# Editing a minibinder against a serine/threonine protein phosphatase

Our target was a serine/threonine protein phosphatase, or possibly one domain of it. The site lay across several strands and their adjoining loops.

Here is the target sequence: MQEAKNTARSLVRLGYDGLVYKTFRGHMAKERFEHEVRVLNYLQKQGCTFVPRVVETIPEDLFLVTTNCGKRVERLTEDKLRQIYAELEQYGVRHEDPYTRNVTYDLKLGRFCLIDFEFATILEQPDIGPPPPPPDPADQGPRGW

We began with this 67-residue minibinder: QPPPPSKSPVLQALRARQAEAAARGEYNRAYDPDDPAETNELFAKVFLRRGLLTREEYDAIIAYLYQ

This is the structural model for those sequences.
């Protein structure tokens, strides 16, 4: 994952240790930080291997350190995109932002991975977490389901 | 607007190392001039804690951010 530029909601940098360093900012930053940590921890307990693992958190700074799930993919077919997000739901989580921009490919694992769980729904606890943002016009590409 | 380049030799060397890594596809940044100063300070603090910056590099970043 090579995200080096501002978004309205987070900043992400890759460290020389191969880890991903993310800080949350803007609207509901604390809630989004807490929820991403909650979802990632839940997925780890469920045995999901194709998502980042939490390495460290610094809650007072809304700072999250995770494993690296590889580089963002440039393009996927609609069928592949739907398949990946449907596979996540088998682990009890709906992503809620099912666009190509949240898909990576991890060469060591040899498969597509998903990132960016700040708006995800844990299906057993559907009322926990911040509401998803309105659709972003810049993300007009295909959606996964 | 990005801030002016630093005159610190330590920070100049750090930014050159970051540019070389980026050219190899190893995009790793302890400091990004496009980000607010408080964000850069936060990343620098965390990178120092994890051993990705020397104290000298960290001090150079802080001096530049709050010159």
């Amino acid at each position: 994952m090579q995200e080096a530029k501002n978004t309205a909601r987070s900043l992400v940098r890759l460290g020389y240790d191969g880890l991903v360093y993310k800080t949350f900012r803007g609207h509901m930053a604390k809630e989004r930080f807490e929820h991403e940590v909650r979802v990632l921890n839940y997925l780890q307990k469920q045995g999901c291997t194709f998502v980042p693992r939490v390495v460290e958190t610094i809650p007072e700074d809304l700072f999250l350190v995770t494993t690296n799930c590889g580089k963002r993919v440039e393009r996927l077919t609609e069928d592949k995109l739907r398949q990946i997000y449907a596979e996540l739901e088998q682990y009890g989580v709906r992503h809620e932002d099912p666009y190509t921009r949240n898909v990576t490919y991890d060469l060591k694992l040899g498969r597509f991975c998903l990132i960016d769980f700040e708006f995800a729904t844990i299906l057993e606890q559907p009322d926990i977490g911040p509401p998803p943002p309105p659709p972003d016009p810049a993300d007009q590409g295909p959606r996964g389901w | 607007q990005p801030p002016p380049p630093s005159k610190s030799p330590v920070l100049q060397a750090l930014r050159a190392r970051q540019a070389e890594a980026a050219a190899r596809g190893e995009y790793n940044r302890a400091y990004d001039p496009d980000d607010p100063a408080e964000t850069n300070e936060l990343f620098a603090k965390v990178f120092l804690r994890r051993g990705l910056l020397t104290r000298e590099e960290y001090d150079a970043i802080i001096a530049y951010l709050y010159q």

The target's strands presented L11, R13, Y21, T23, E56, I58 and F63, and its loops added Y16, D17, R25 and D61. The binder met them with its second helix and nearby loops. All structures and binding effects here were computed, and none was tested by experiment. Each variant was built from, and compared with, the best design up to that point, which I'll call the incumbent.

## 1. N to I at position 28

With N to I at position 28, the binder was expected to bind less tightly. N28, in a binder loop, had rested against the target's Y16. Isoleucine can suit an aromatic neighbour, but this variant could not be placed reliably on the target, so the cause stayed unclear.

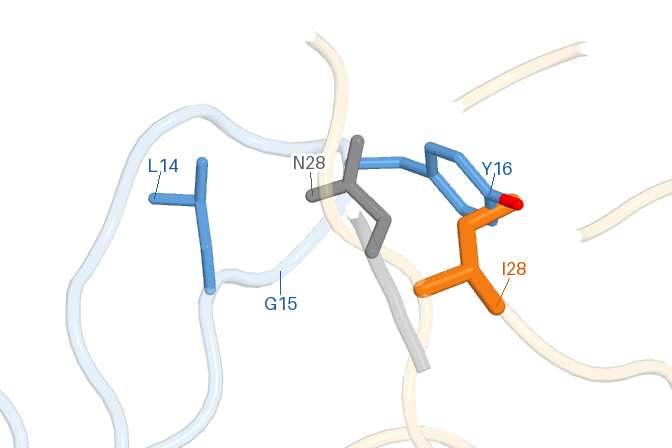
N to I at position 28, overlaid on the earlier pose, with the old side chain gray, the new one orange and target L14, G15 and Y16 blue. Each close-up shows one of several predicted models, with close polar atoms joined by dashes; only those that persist from model to model count as bonds in the text.

## 2. D to E at position 35

In this binder, D to E at position 35 reduced predicted binding. The loop residue D35 had formed a salt bridge with the target's R13. Glutamate kept the charge and added reach, which perhaps fitted poorly in this version of the loop, though there was no trustworthy pose to check.

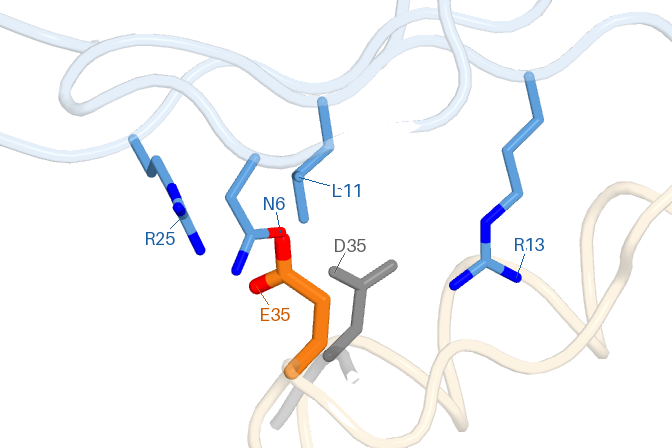
D to E at position 35, overlaid on the earlier pose, near target N6, L11, R13 and R25.

## 3. N to F at position 28 and F to Y at position 43

Binding-wise, the variant with N to F at position 28 and F to Y at position 43 was predicted to be impaired. N28 had touched the target's Y16, while F43, on the second helix, had nestled among target L11, R13, Y21, T23 and F63. The new complex was uncertain, and either the bulkier loop residue or the added hydroxyl could have been responsible.

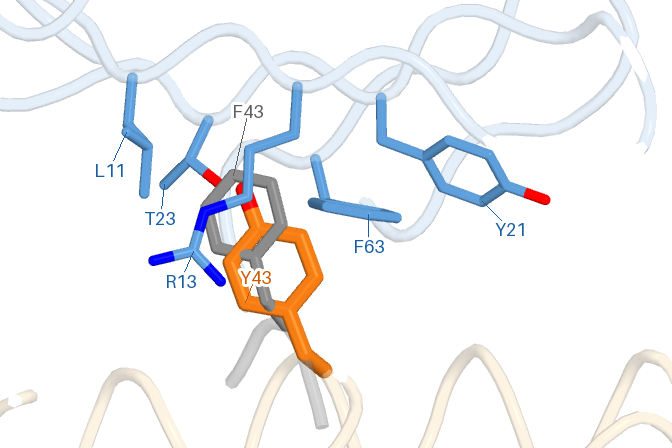
F to Y at position 43, among target L11, R13, Y21, T23 and F63.

## 4. F to L at position 43

For F to L at position 43, the prediction was weaker binding than the incumbent's. Leucine remained hydrophobic, but probably could not cover the surface the ring had spanned between the target's L11 and F63. Its own contacts could not be established.

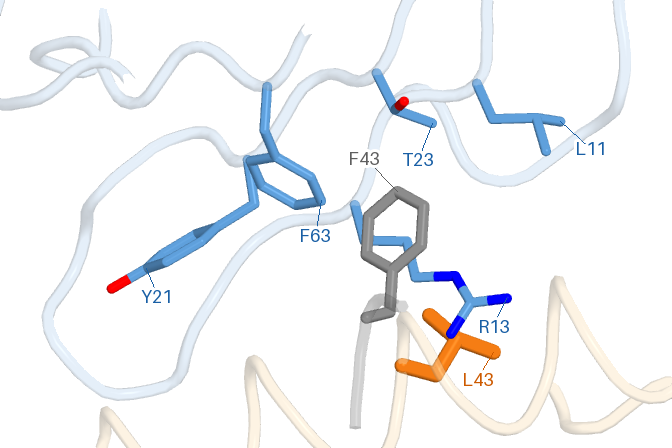
F to L at position 43, overlaid on the earlier pose, among target L11, R13, Y21, T23 and F63.

## 5. N to M at position 28

With N to M at position 28, we again got a prediction of looser binding. A flexible hydrophobic side chain thus also failed to improve on asparagine beside the target's Y16, and no dependable structure emerged to explain why.

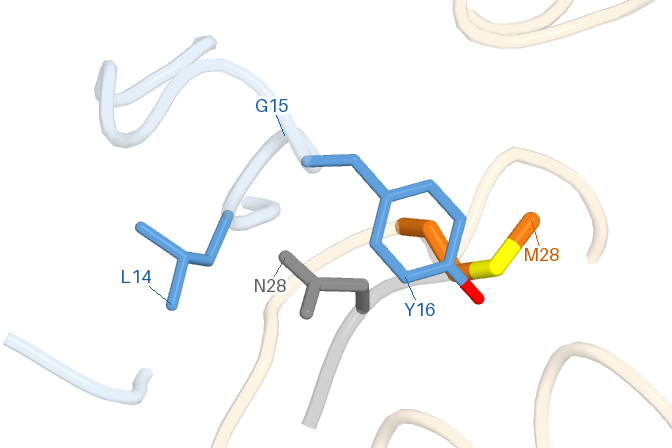
N to M at position 28, overlaid on the earlier pose, beside target L14, G15 and Y16.

## 6. L to F at position 42

In this binder, L to F at position 42 lowered the modelled affinity. L42, on the second helix, had fitted against the target's T23, D61 and F63. A rigid ring may have been too bulky there, although the variant's placement was uncertain.

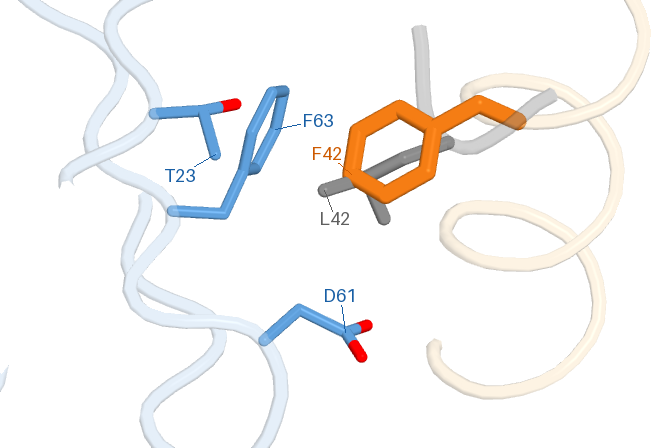
L to F at position 42, beside target T23, D61 and F63.

## 7. R to W at position 17

As for binding, the variant with R to W at position 17 was predicted to be impaired. R17, on the first helix, had only grazed the target's Y16. Tryptophan can stack against tyrosine, but we had no credible pose showing that, and the edit also removed a charge.

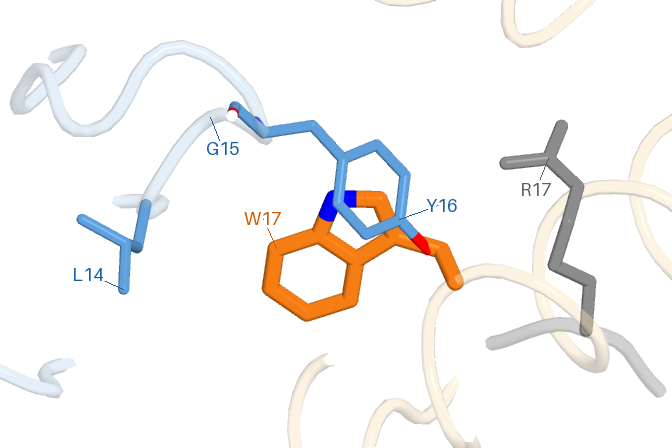
R to W at position 17, overlaid on the earlier pose, near target L14, G15 and Y16.

## 8. V to Y at position 46

For V to Y at position 46, the computed verdict was weakened binding. The compact V46 had sat on the second helix against the target's Y21, I58 and F63. Tyrosine plausibly crowded that space, though its position was unresolved. The starting design remained the incumbent.

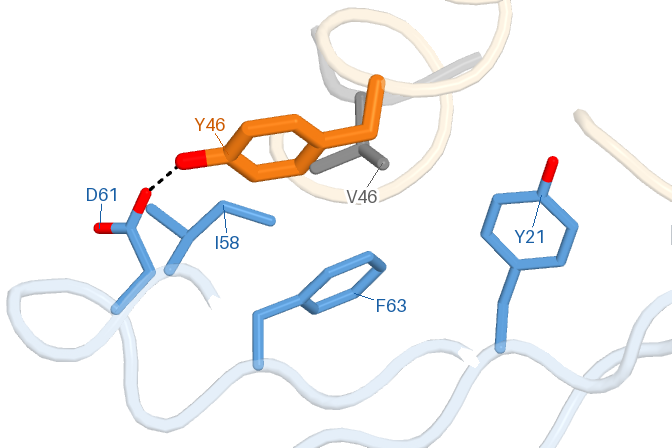
V to Y at position 46, among target Y21, I58, D61 and F63.

## 9. Q to E at position 18

With Q to E at position 18, the binder was expected to bind more tightly. This first-helix residue made only glancing contact with the target's Y16 both before and after, so the contacts did not explain the gain. The negative charge might have helped the binder's own fold, given the arginines nearby. We carried E18 forward in the new incumbent.

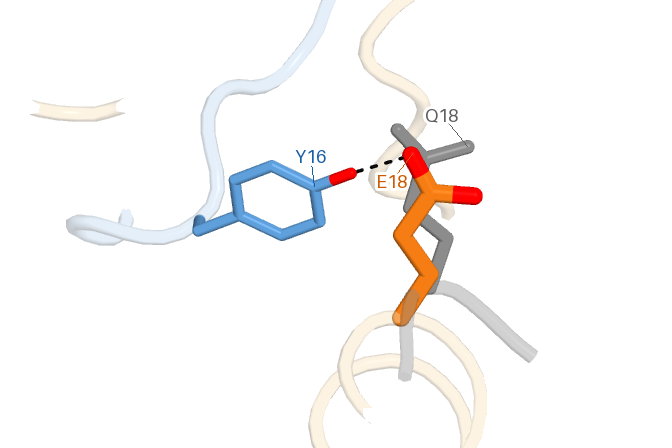
Q to E at position 18, with the old binder overlaid on the new pose, near target Y16.

## 10. L to I at position 42

In this binder, L to I at position 42 left predicted binding about the same. Isoleucine held on to the target's D61 and F63 but lost T23, suggesting that this last contact was dispensable. The incumbent kept its leucine.

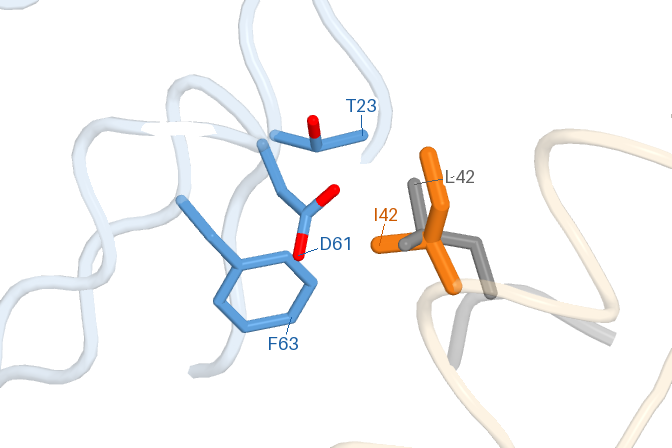
L to I at position 42, beside target T23, D61 and F63.

## 11. F to L at position 43

Binding-wise, F to L at position 43, now alongside E18, gave a variant predicted to be severely impaired. Once more, no convincing complex emerged. Two losses in different backgrounds suggested that the patch around the target's L11, Y21 and F63 needed a broader side chain than leucine.

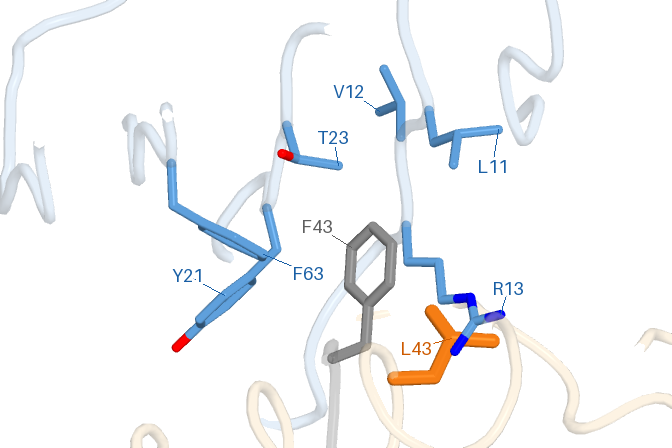
F to L at position 43, overlaid on the earlier pose, among target L11, V12, R13, Y21, T23 and F63.

## 12. N to I at position 28 and T to I at position 39

For N to I at position 28 together with T to I at position 39, the prediction was improved binding. In the incumbent, N28 had touched the target's L14, G15 and Y16; I28 retained G15 and Y16. On the second helix, I39 kept threonine's contact with target L11 and also reached R25.

Replacing a hydroxyl with hydrocarbon plausibly suited that leucine and the arginine's aliphatic stem. Since I28 alone had fared worse earlier, it is tempting to credit I39, but it was never tried alone and the background had changed. Both edits entered the incumbent.

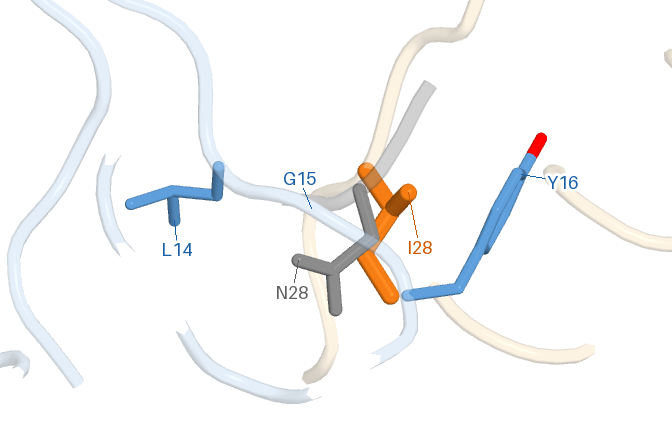
N to I at position 28, beside target L14, G15 and Y16.

## 13. F to V at position 47

With F to V at position 47, the binder was expected to bind far less tightly. F47, on the second helix, had leaned on the target's G15 and Y21. Valine was probably too short to replace the ring, and it is less comfortable in helices, but no reliable pose could separate those explanations.

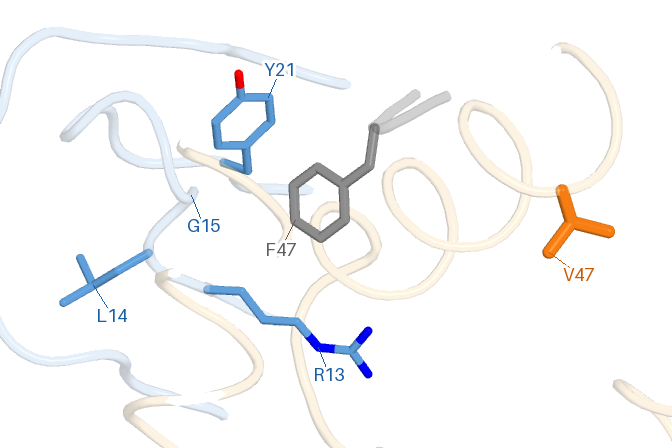
F to V at position 47, overlaid on the earlier pose, near target R13, L14, G15 and Y21.

## 14. D to E at position 35

In this binder, D to E at position 35 boosted predicted binding. Where D35 had paired with the target's R13, E35 formed a salt bridge with R25 and lay against L11. The gain came despite losses elsewhere: binder I28 parted from target G15, L42 from target T23, and V46 from target I58.

Remember that this same edit had set the starting design back. Perhaps the intervening edits, including I39 beside the target's R25, had made a new partner accessible to the longer side chain. E35 joined the incumbent.

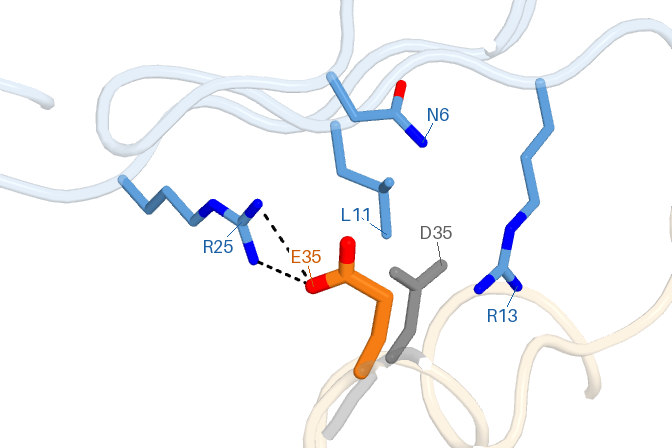
D to E at position 35, near target N6, L11, R13 and R25.

## 15. V to K at position 46 and L to R at position 52

In binding terms, the variant with V to K at position 46 and L to R at position 52 was predicted to be greatly impaired. V46 had contacted the target's Y21 and F63, and L52, in the loop after the second helix, its D17 and Y21. Putting charges into this packing was probably costly, but the pose was uncertain and neither edit could be blamed individually.

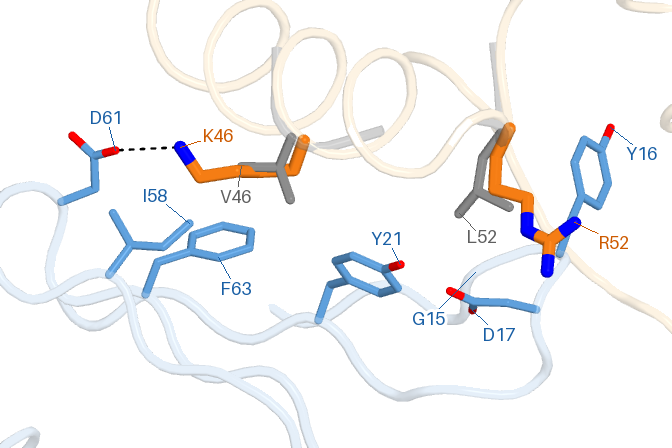
V to K at position 46 and L to R at position 52, with target residues including D17, Y21, I58 and F63.

## 16. E to M at position 18

For E to M at position 18, the computed verdict was much weaker binding, with no dependable placement. Glutamate had now outperformed both glutamine and methionine while hardly reaching the target's Y16. That pointed to a role for its charge, which the direct contacts did not reveal.

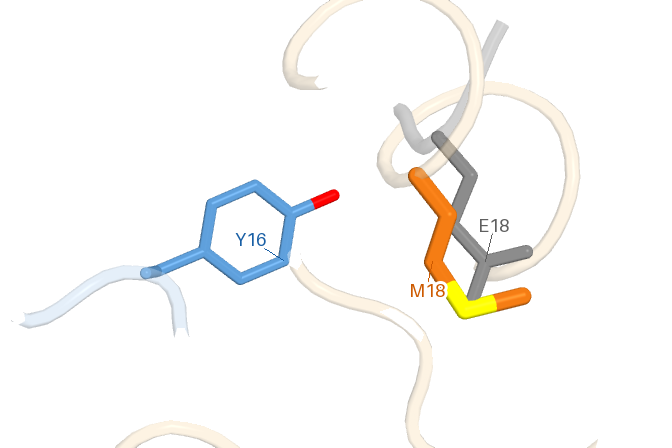
E to M at position 18, overlaid on the earlier pose, near target Y16.

## 17. R to L at position 17 and N to L at position 40

With R to L at position 17 and N to L at position 40, the binder was expected to bind much less tightly. In the incumbent, R17 rested on the target's Y16, and N40, on the second helix, hydrogen-bonded to target R13. A leucine side chain cannot make that bond, but with paired edits and an unresolved complex, the cause remained open.

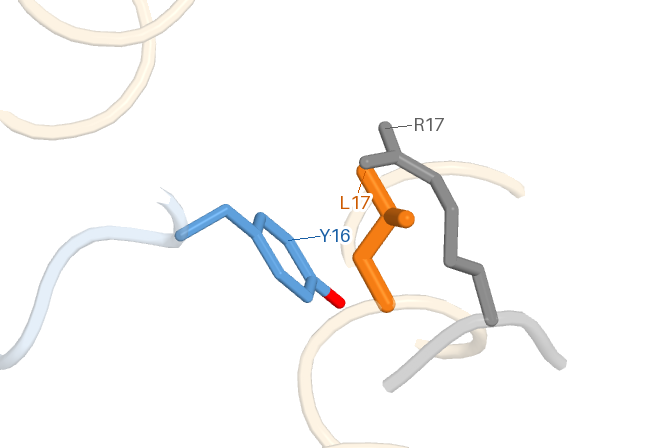
R to L at position 17, overlaid on the earlier pose, near target Y16.

## 18. L to K at position 52

In this binder, L to K at position 52 sharply reduced predicted binding. You might have expected lysine to pair with the target's D17, but no credible arrangement appeared. Leucine's nonpolar contact with target Y21 was probably worth more, consistent with the earlier variant that placed arginine here.

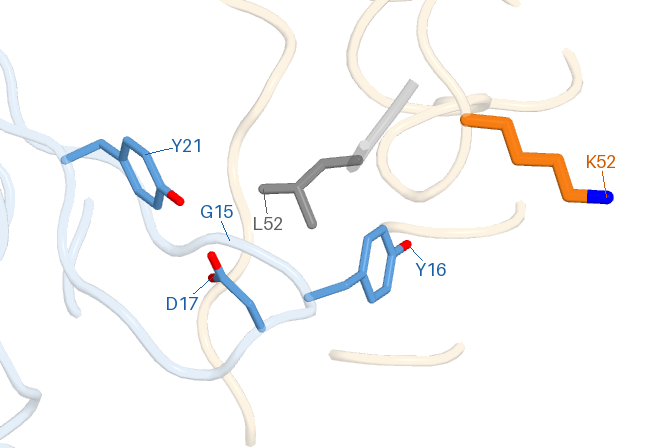
L to K at position 52, overlaid on the earlier pose, near target G15, Y16, D17 and Y21.

## 19. F to M at position 43

Binding-wise, the variant with F to M at position 43 was predicted to be badly impaired. F43 had engaged the target's L11, R13, Y21, K22, T23 and F63. Methionine could not be located with confidence; like leucine, it presumably lacked the flat surface this patch favored.

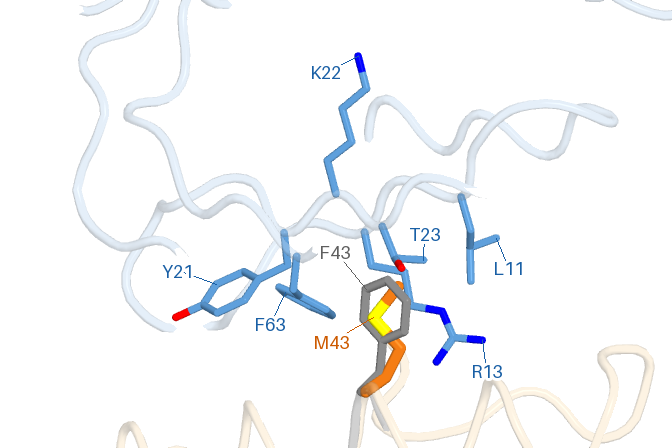
F to M at position 43, among target L11, R13, Y21, K22, T23 and F63.

## What this target wants from a binder

The best design was variant 14, predicted to bind far better than the start, with a confidently modelled interface. It carried Q to E at position 18, N to I at position 28, D to E at position 35 and T to I at position 39.

Here is its sequence: QPPPPSKSPVLQALRAREAEAAARGEYIRAYDPDEPAEINELFAKVFLRRGLLTREEYDAIIAYLYQ

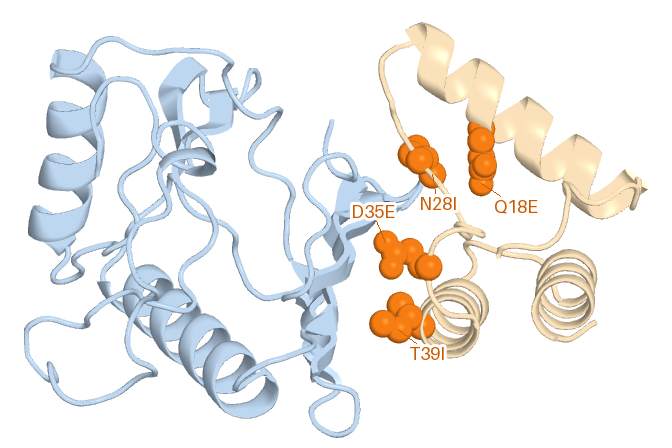
The whole final complex, with the target pale blue, the binder pale orange and side chains that differ from the start as orange spheres.

The predictions favored a hydrophobic helix face over the target's L11, Y21 and F63. On the binder, that meant phenylalanine at 43 and 47, compact valine at 46, leucine or isoleucine at 42, and leucine in the loop at 52. Isoleucines at 28 and 39 were favored as a pair.

Around that core, the preferred design used polar side chains. Binder E35 paired with target R25, while N40 and the backbone of A30 hydrogen-bonded to target R13. Binder R49 and R50 formed salt bridges with target E56, and R50 also engaged D17 and Y21, although neither arginine was ever edited. Glutamate was favored at binder position 18, for reasons the contacts left unexplained.

The predictions argued against shrinking the binder's rings at 43 and 47, introducing rings at 42 or 46, or putting a positive charge at 52. They also favored revisiting a rejected edit once its surroundings had changed, since glutamate at 35 lost in one background and won in another.